# Editing a minibinder against a PIN domain protein

The binder covered a mostly helical surface of its target, a PIN domain-containing protein from the Patescibacteria group. This surface offered a patch of aromatic and aliphatic side chains, a helix rich in charged residues, and a neighbouring helix with exposed leucines. All structures and outcomes here were computed rather than measured, with the effect of each edit inferred from how a structure prediction model rated the interface.

Target sequence: MKTSVIDANIIIRFLLHDHPSLSSLAKSIFLKAEQGKIKLYFDEVVIAEVVWTLSSFYKIKKADLVDRMEKLLSQDWVVNSKKNIIHKALLLYASSNLDYIDCWVYIVSKSQGMTLKTFDKKLKKLSLTT

Starting binder, 76 residues: SAEALERRLRRMEAQFEEIRRRVARMTPEEVEEAAALLRGVRRFLGGLPLSWAFSRRGKEVFRALNDASARVEARQ

This is the structural model for those sequences.
Amino acid sequence: MKTSVIDANIIIRFLLHDHPSLSSLAKSIFLKAEQGKIKLYFDEVVIAEVVWTLSSFYKIKKADLVDRMEKLLSQDWVVNSKKNIIHKALLLYASSNLDYIDCWVYIVSKSQGMTLKTFDKKLKKLSLTT
Amino acid sequence: SAEALERRLRRMEAQFEEIRRRVARMTPEEVEEAAALLRGVRRFLGGLPLSWAFSRRGKEVFRALNDASARVEARQ
Repeated sequence: MKTSVIDANIIIRFLLHDHPSLSSLAKSIFLKAEQGKIKLYFDEVVIAEVVWTLSSFYKIKKADLVDRMEKLLSQDWVVNSKKNIIHKALLLYASSNLDYIDCWVYIVSKSQGMTLKTFDKKLKKLSLTT
Repeated sequence: SAEALERRLRRMEAQFEEIRRRVARMTPEEVEEAAALLRGVRRFLGGLPLSWAFSRRGKEVFRALNDASARVEARQ
């Protein structure tokens, strides 16, 4: 079974269903994955771009954005060795006032036993309570 | 069958509710057990079609799963 890298625009078109041809093409790619013909690699950088685009450009609220992302990322044909870290970062994002990248760096530091160097007071405070 | 799936989903929802009620009082070992249970549930739901996940029922179940997951994650 082959694994393909998926870019942010395919994910965005699928989640928004806002383009008559590109959203249909995105859906067909996901249908192939559901049929077991392909696995889709969701890169952590691509996920960060999707989250930023949906929140900052399309103004989708955090709760709705995270619900949609978690439905995709929970699929067994969506692969990434850091998938557990991505899940934790999205859940923190939904439950905090932090942007996604701050959630990502915090979760990476916590899950890998690293100290977090930051000028951000919220992140500094959060890392001290762990 | 659809009936069997619904029964399993209701059992999962009961587990989410139990976790939500108890998470503040769980021991660290109980938190790890809850986290593992929720990962297993997420894996099971990930085998269901996207059409189900984006249905009204799928949205309800995923919302409950994500809320329970966030509460457990906050304890870790």

In the starting model, Arg42 on the binder's second helix formed a salt bridge with target Glu70, and binder Gly46 made a backbone-to-backbone hydrogen bond with target Asp76. From the third helix, Leu50 lay against target Leu72, Gln75 and Trp77, and binder Phe54 against target Phe14, Leu15 and Lys71. The fourth helix laid Phe62, Asn66 and Glu73 across the target's charged and leucine-bearing helices.

Each step edited the parent sequence, meaning the best binder up to that point.

## Step 1: Gly47 to Arg, Leu50 to Arg, Ala70 to Ser

These edits brought a large predicted loss and were discarded. The binder could no longer be placed reliably, so its new contacts were unknown. Binder Gly47 and Ala70 had only grazed the target, whereas Leu50 had nestled against target Leu72 and Trp77. Forcing a charge into that hydrophobic patch was a plausible cause, though it was not tested alone.

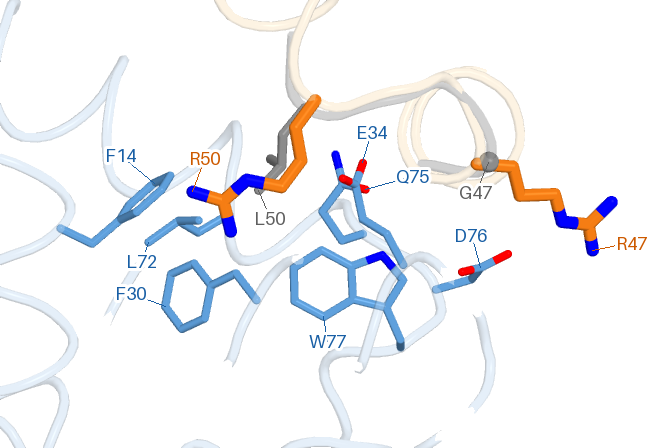
Leu50 to Arg and Gly47 to Arg overlaid on the parent's pose, with old side chains gray, new ones orange, and target residues including Leu72, Asp76 and Trp77 blue. Here and below, any dashes link polar atoms that lie close in one sampled model; a bond that most other predictions lack is treated as absent in the text.

## Step 2: Arg39 to Asp, Gly47 to Ser, Glu73 to Leu

The modelled interface improved greatly, and all three edits entered the parent sequence. On the binder's second helix, Asp39 gave up a faint contact with target Asn84, while Ser47 brushed target Asp76 as glycine had. Binder Leu73, like the glutamate before it, rested on target Lys88. Leucine may have suited the lysine's hydrocarbon stem and the nearby leucines, but the contacts changed too little to assign credit.

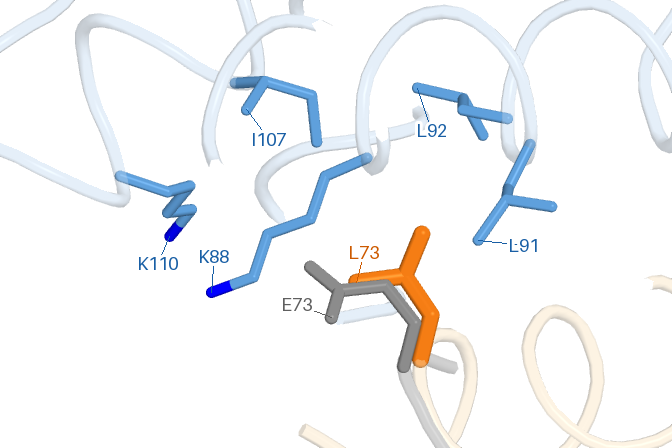
Glu73 to Leu, with target Lys88, Leu91 and Leu92.

## Step 3: Gly46 to Arg, Phe62 to Arg, Asn66 to Arg

Predicted affinity fell sharply, and the parent sequence stood. No dependable arrangement of the complex emerged. All three binder positions had been engaged: Gly46 with target Asp76, Phe62 with target Lys71 and Ser74, and Asn66 with target Glu70 and Leu91. Long, positive side chains probably crowded these sites and may have repelled the lysine.

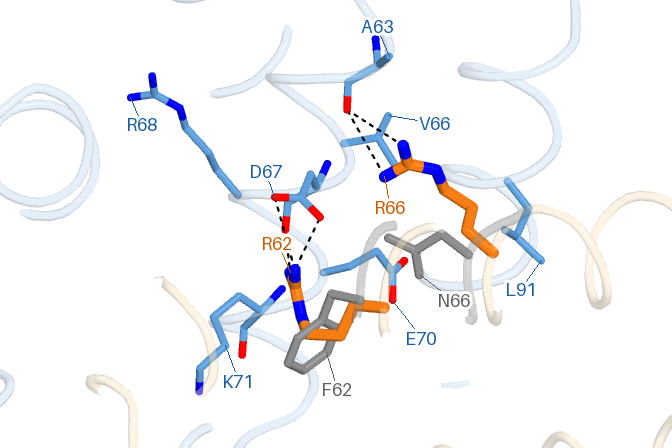
Asn66 to Arg and Phe62 to Arg, with target Asp67, Glu70, Lys71 and Leu91.

## Step 4: Leu50 to Phe, Lys59 to Gln, Leu73 to Gln

The predicted effect was strongly negative, so none was kept. Binder Phe50 retained leucine's partners, and Gln73 added a hydrogen bond to the backbone of target Lys88. However, binder Gln59 hardly reached target Lys71, and binder Ala53 lost its packing there. The bulkier ring may have displaced the third helix, or position 73 may have needed a nonpolar side chain.

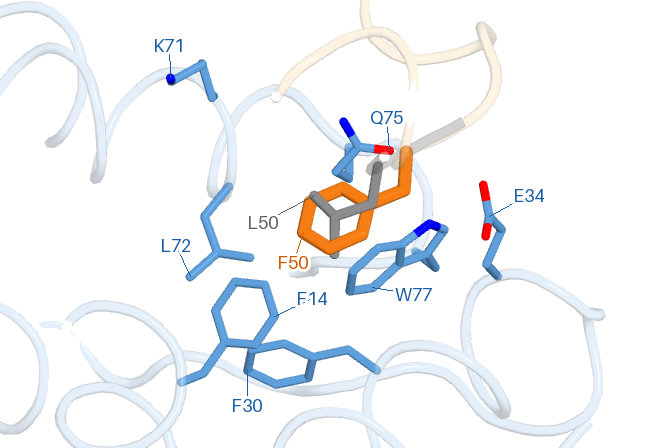
Leu50 to Phe among target Phe14, Phe30, Leu72 and Trp77.

## Step 5: Leu9 to Val

Changing Leu9 to Val left predicted affinity about level, and leucine stayed. Neither side chain, on the binder's first helix, made lasting contact with the target. A hydrogen bond appeared between binder Asn66 and target Asp67, without evident benefit.

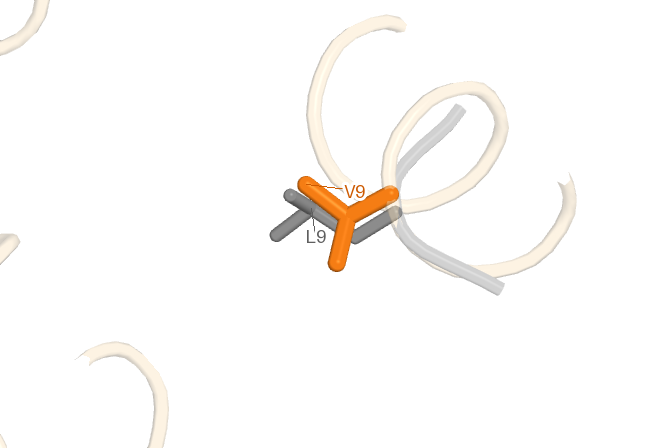
Leu9 to Val, with no target residue near enough to draw.

## Step 6: Arg42 to Lys, Ser47 to Tyr, Leu73 to Glu

The modelled interface deteriorated severely, and the edits were dropped. The binder's position became uncertain. Its Arg42 had paired with target Glu70 and leaned on target His87; lysine keeps the charge but lacks arginine's flat, hydrogen-bonding head. Added bulk near target Asp76, or the return of glutamate beside target Lys88, could also have contributed.

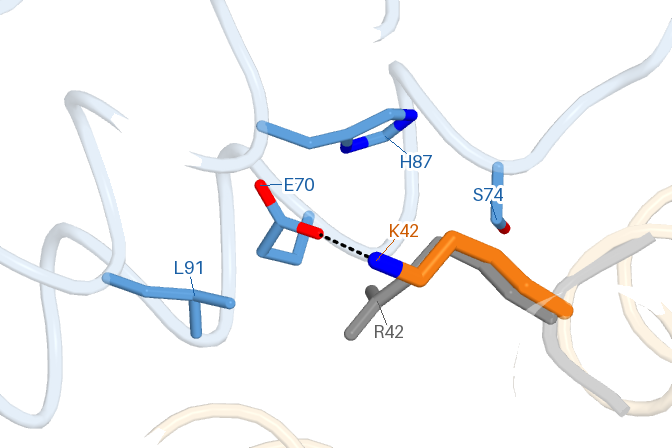
Arg42 to Lys, with target Glu70, Ser74 and His87.

## Step 7: Leu45 to Tyr

Leu45 to Tyr alone caused a large predicted loss and was rejected. This leucine on the binder's second helix had only skimmed target Gln75, yet with tyrosine the model found no convincing placement. The old contact did not explain this; perhaps the larger, more polar ring disturbed the binder's own packing.

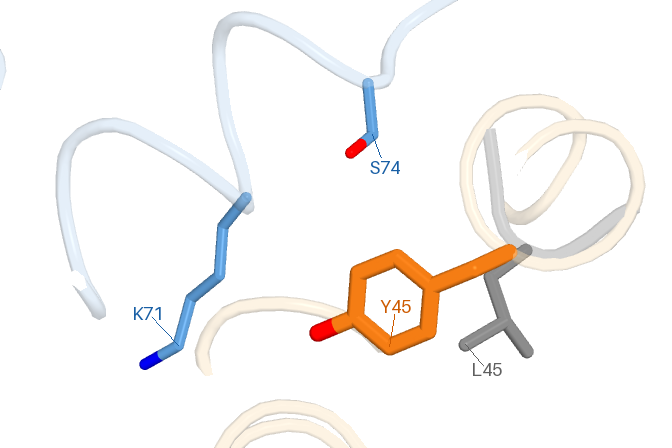
Leu45 to Tyr overlaid on the parent's pose, with target Lys71 and Ser74.

## Step 8: Leu50 to Ile, Glu60 to Gln, Ala70 to Met

Predicted affinity rose, and this variant became the parent sequence. Binder Met70 settled against target Leu91 and Ser95, which alanine had scarcely reached. Binder Ile50 kept target Phe14, Gln75 and Trp77 as partners but lost Phe30 and Leu72, and binder position 60 stayed out of contact. Methionine's longer nonpolar reach was the likeliest explanation, although it was not isolated.

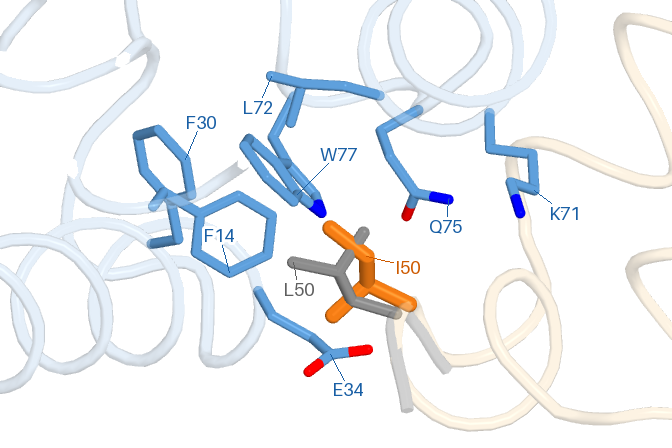
Leu50 to Ile, with target Phe14, Phe30, Leu72, Gln75 and Trp77.

## Step 9: Phe54 to Val

With Phe54 changed to Val, predicted affinity was much lower, so phenylalanine stayed. Its ring had stretched from the binder's third helix to target Phe14, Leu15 and Lys71, whereas valine managed only a glancing contact with the lysine. Hydrophobic character was apparently insufficient without the size to span this patch.

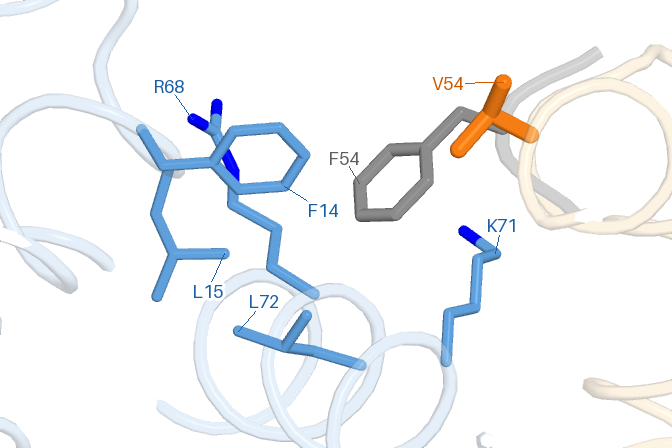
Phe54 to Val, facing target Phe14, Leu15 and Lys71.

## Step 10: Gln76 to Asp

Gln76 to Asp had a negative predicted effect and was not adopted. The binder's terminal residue made a backbone hydrogen bond to target Lys110 in both versions, so the contacts left the loss unexplained. An acid near a lysine might have looked attractive, but no salt bridge appeared.

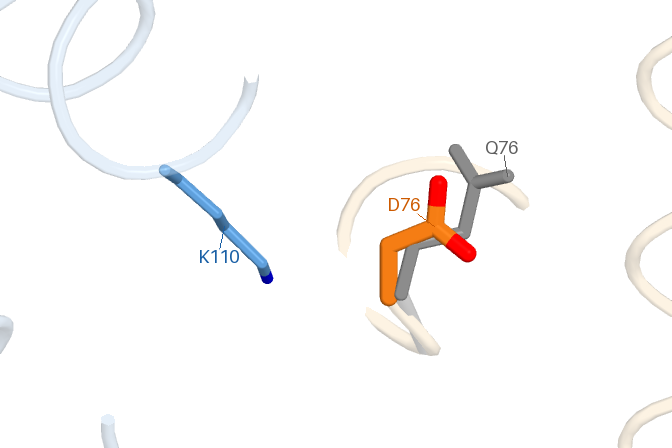
Gln76 to Asp beside target Lys110.

## Step 11: Phe54 to Asn, Phe62 to Tyr, Arg63 to Met

A large predicted loss followed, leaving the parent sequence unchanged. Binder Tyr62 preserved the packing on target Lys71 and Ser74. Binder Asn54, however, lost target Phe14 and Leu15, Met63 gave up arginine's salt bridge to target Asp67, and binder Ile50 slipped off target Trp77. Removing the ring at position 54 had already proved costly alone, so it probably contributed here.

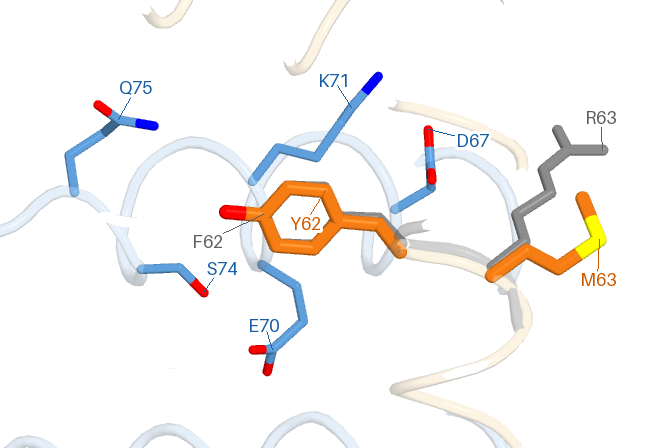
Phe62 to Tyr and Arg63 to Met, with target Asp67, Lys71 and Ser74.

## Step 12: Lys59 to Thr

Lys59 to Thr gave a predicted gain and was carried forward. The lysine on the binder's fourth helix had lain against target Lys71, bringing two positive charges together. Threonine kept the packing and added a hydrogen bond to that residue, apparently exchanging a repulsion for an attraction.

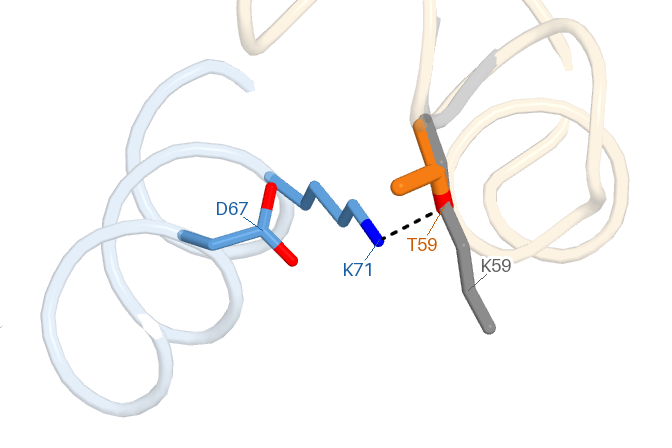
Lys59 to Thr, with target Asp67 and Lys71.

## Step 13: Arg42 to Lys, Gly46 to Thr, Met70 to Phe

Predicted affinity fell steeply, and all three were set aside. The modelled complex was too uncertain to show new contacts. At stake were binder Arg42's bonds to target Glu70 and Ser74, Gly46's close approach to target Asp76, and Met70's fit against target Leu91 and Ser95. A branched side chain in place of glycine was one suspect, but the effects could not be separated.

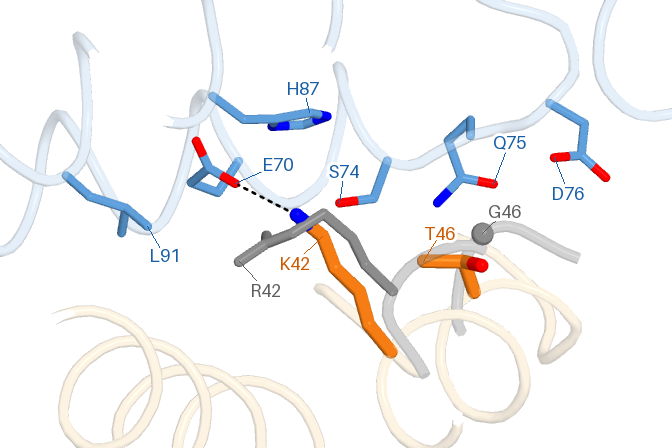
Arg42 to Lys and Gly46 to Thr, with target Glu70, Ser74, Asp76 and His87.

## Step 14: Gly46 to Lys

The modelled interface deteriorated markedly with Gly46 to Lys, and glycine was retained. The backbone hydrogen bond to target Asp76 vanished, and the new lysine lay on target Ser74, near the like charge of target Lys83. Together with the arginine and threonine variants, this suggested that the two backbones met best with no side chain in the way.

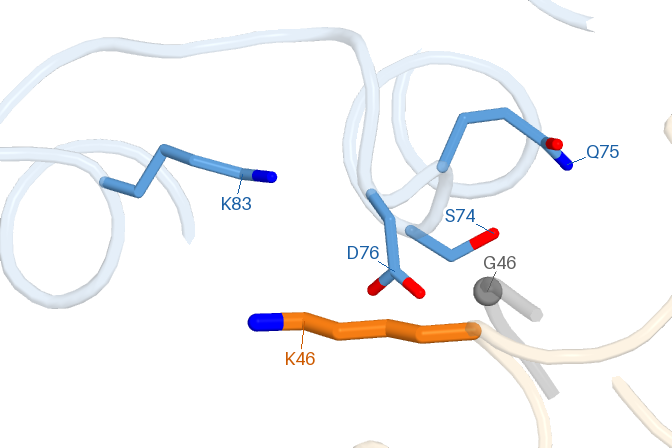
Gly46 to Lys, with target Ser74, Asp76 and Lys83.

## Step 15: Phe62 to Asp, Arg63 to Lys, Ser69 to Thr

This combination had a strongly negative predicted effect and was discarded. Binder Asp62 lost most of the ring's contact with target Lys71 and Ser74, and binder Lys63 did not maintain the salt bridge to target Asp67. Closer packing of binder Thr69 on target Leu91 failed to compensate. Complementary charge seemed a poor substitute for shape and reach.

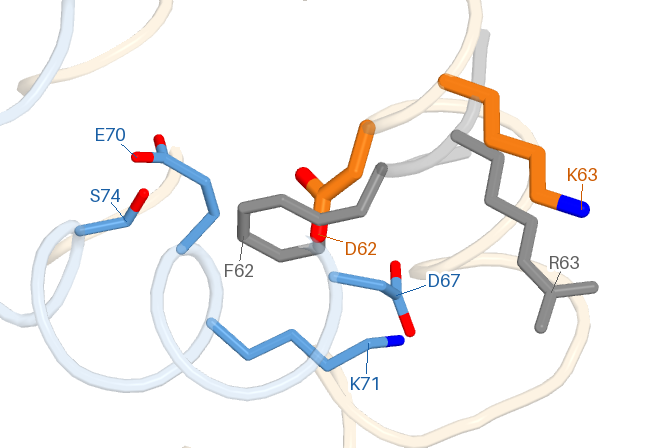
Phe62 to Asp and Arg63 to Lys, with target Asp67, Lys71 and Ser74.

## Step 16: Thr59 to Tyr

Predicted affinity was far lower after Thr59 to Tyr, so threonine remained. Tyrosine lay against target Asp67 and Lys71 but lost the hydrogen bond to the lysine, and binder Arg42 ceased packing against target Ser74. The site appeared to favor a compact hydroxyl side chain over a long aromatic one.

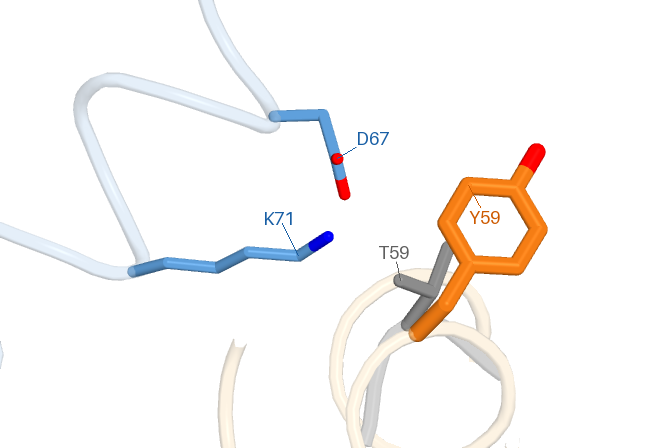
Thr59 to Tyr beside target Asp67 and Lys71.

## Step 17: Thr59 to Arg, Arg63 to His, Gln76 to Arg

The result was a large predicted loss, and the parent sequence held. Binder Arg59 put a positive charge back beside target Lys71, and binder Arg76 placed another near target Lys88. Meanwhile, binder His63 lost the salt bridge to target Asp67. Each edit plausibly worsened the charge match, though their shares were unknown.

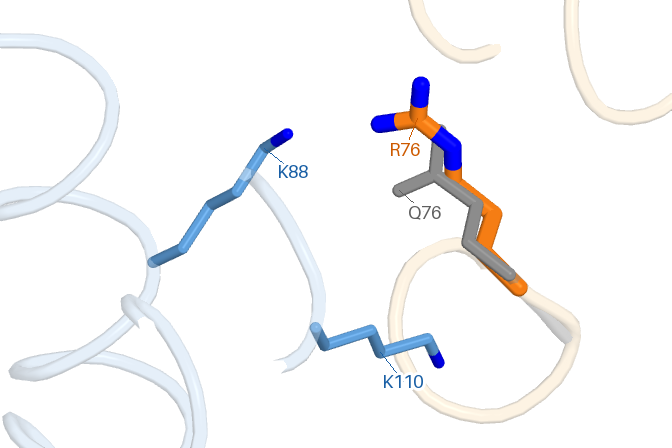
Gln76 to Arg, with target Lys88 and Lys110.

## Step 18: Ile50 to Leu

Returning Ile50 to Leu had an essentially neutral predicted effect, and isoleucine stayed. Leucine regained target Phe30 and Leu72 and kept the backbone hydrogen bond to target Glu34, so touching more residues brought no clear advantage. This hinted that the gain in step 8 had come from the accompanying edits, most plausibly binder Met70.

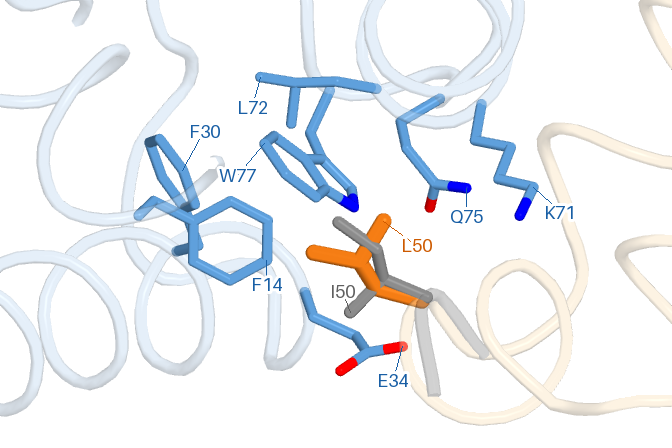
Ile50 to Leu among target Phe14, Phe30, Leu72 and Trp77.

## Step 19: Ser47 to Pro, Pro49 to Asp, Leu73 to Ala

The modelled interface deteriorated greatly, and the edits were rejected. Asp49, in a binder loop, brought a negative charge against target Glu34, while binder Ala73 lost leucine's packing on target Lys88 and Leu92. Binder Pro47 still grazed target Asp76 but may have strained its own helix. Any of these could have mattered.

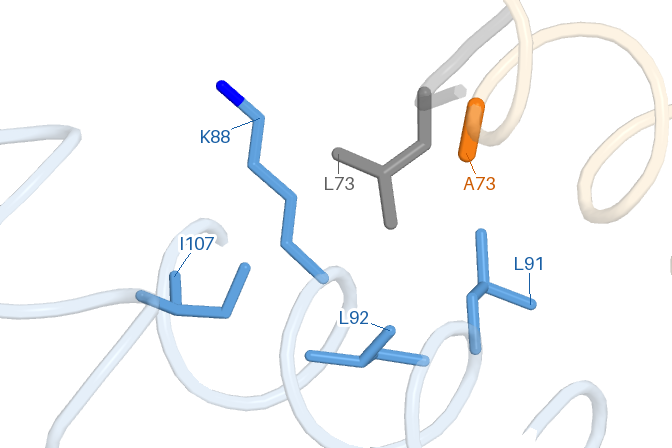
Leu73 to Ala, with target Lys88, Leu91 and Leu92.

## The resulting design

The best design was the one made in step 12, with a confidently modelled interface and much higher predicted affinity than the start. It carried Arg39 to Asp, Gly47 to Ser, Leu50 to Ile, Lys59 to Thr, Glu60 to Gln, Ala70 to Met and Glu73 to Leu.

Final sequence: SAEALERRLRRMEAQFEEIRRRVARMTPEEVEEAAALLDGVRRFLGSLPISWAFSRRGTQVFRALNDASMRVLARQ

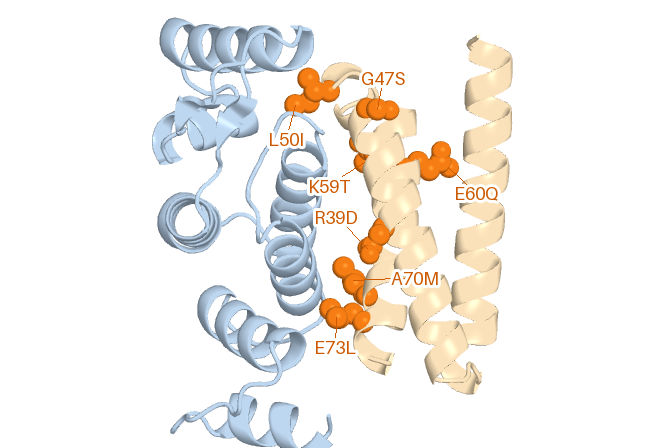
The whole final complex, with the target pale blue, the binder pale orange, and side chains that differ from the start as orange spheres.

## What this target wants from a binder

At the hydrophobic patch around target Phe14, the predictions favored leucine or isoleucine at binder position 50 and a large phenylalanine ring at 54. Beside the loop holding target Asp76, they favored glycine at binder position 46, leaving room for a backbone hydrogen bond, and leucine over tyrosine at 45.

Along the charged helix, the preferred binder paired Arg42 with target Glu70 and Arg63 with target Asp67, and surrounded target Lys71 with its own Ala53, Phe54, Phe62 and a small hydrogen-bonding Thr59. Near target Leu91 and Leu92, it offered the sizeable nonpolar Met70 and Leu73. Support for binder positions 42, 62, 63, 70 and 73 came only from combined edits and was therefore less certain.

The predictions argued against adding a side chain at binder position 46, shrinking 54, enlarging 59, or putting a charge at 50 or 62. They also disfavored designs that set positive groups beside target Lys71, Lys83 or Lys88, or a negative one beside target Glu34.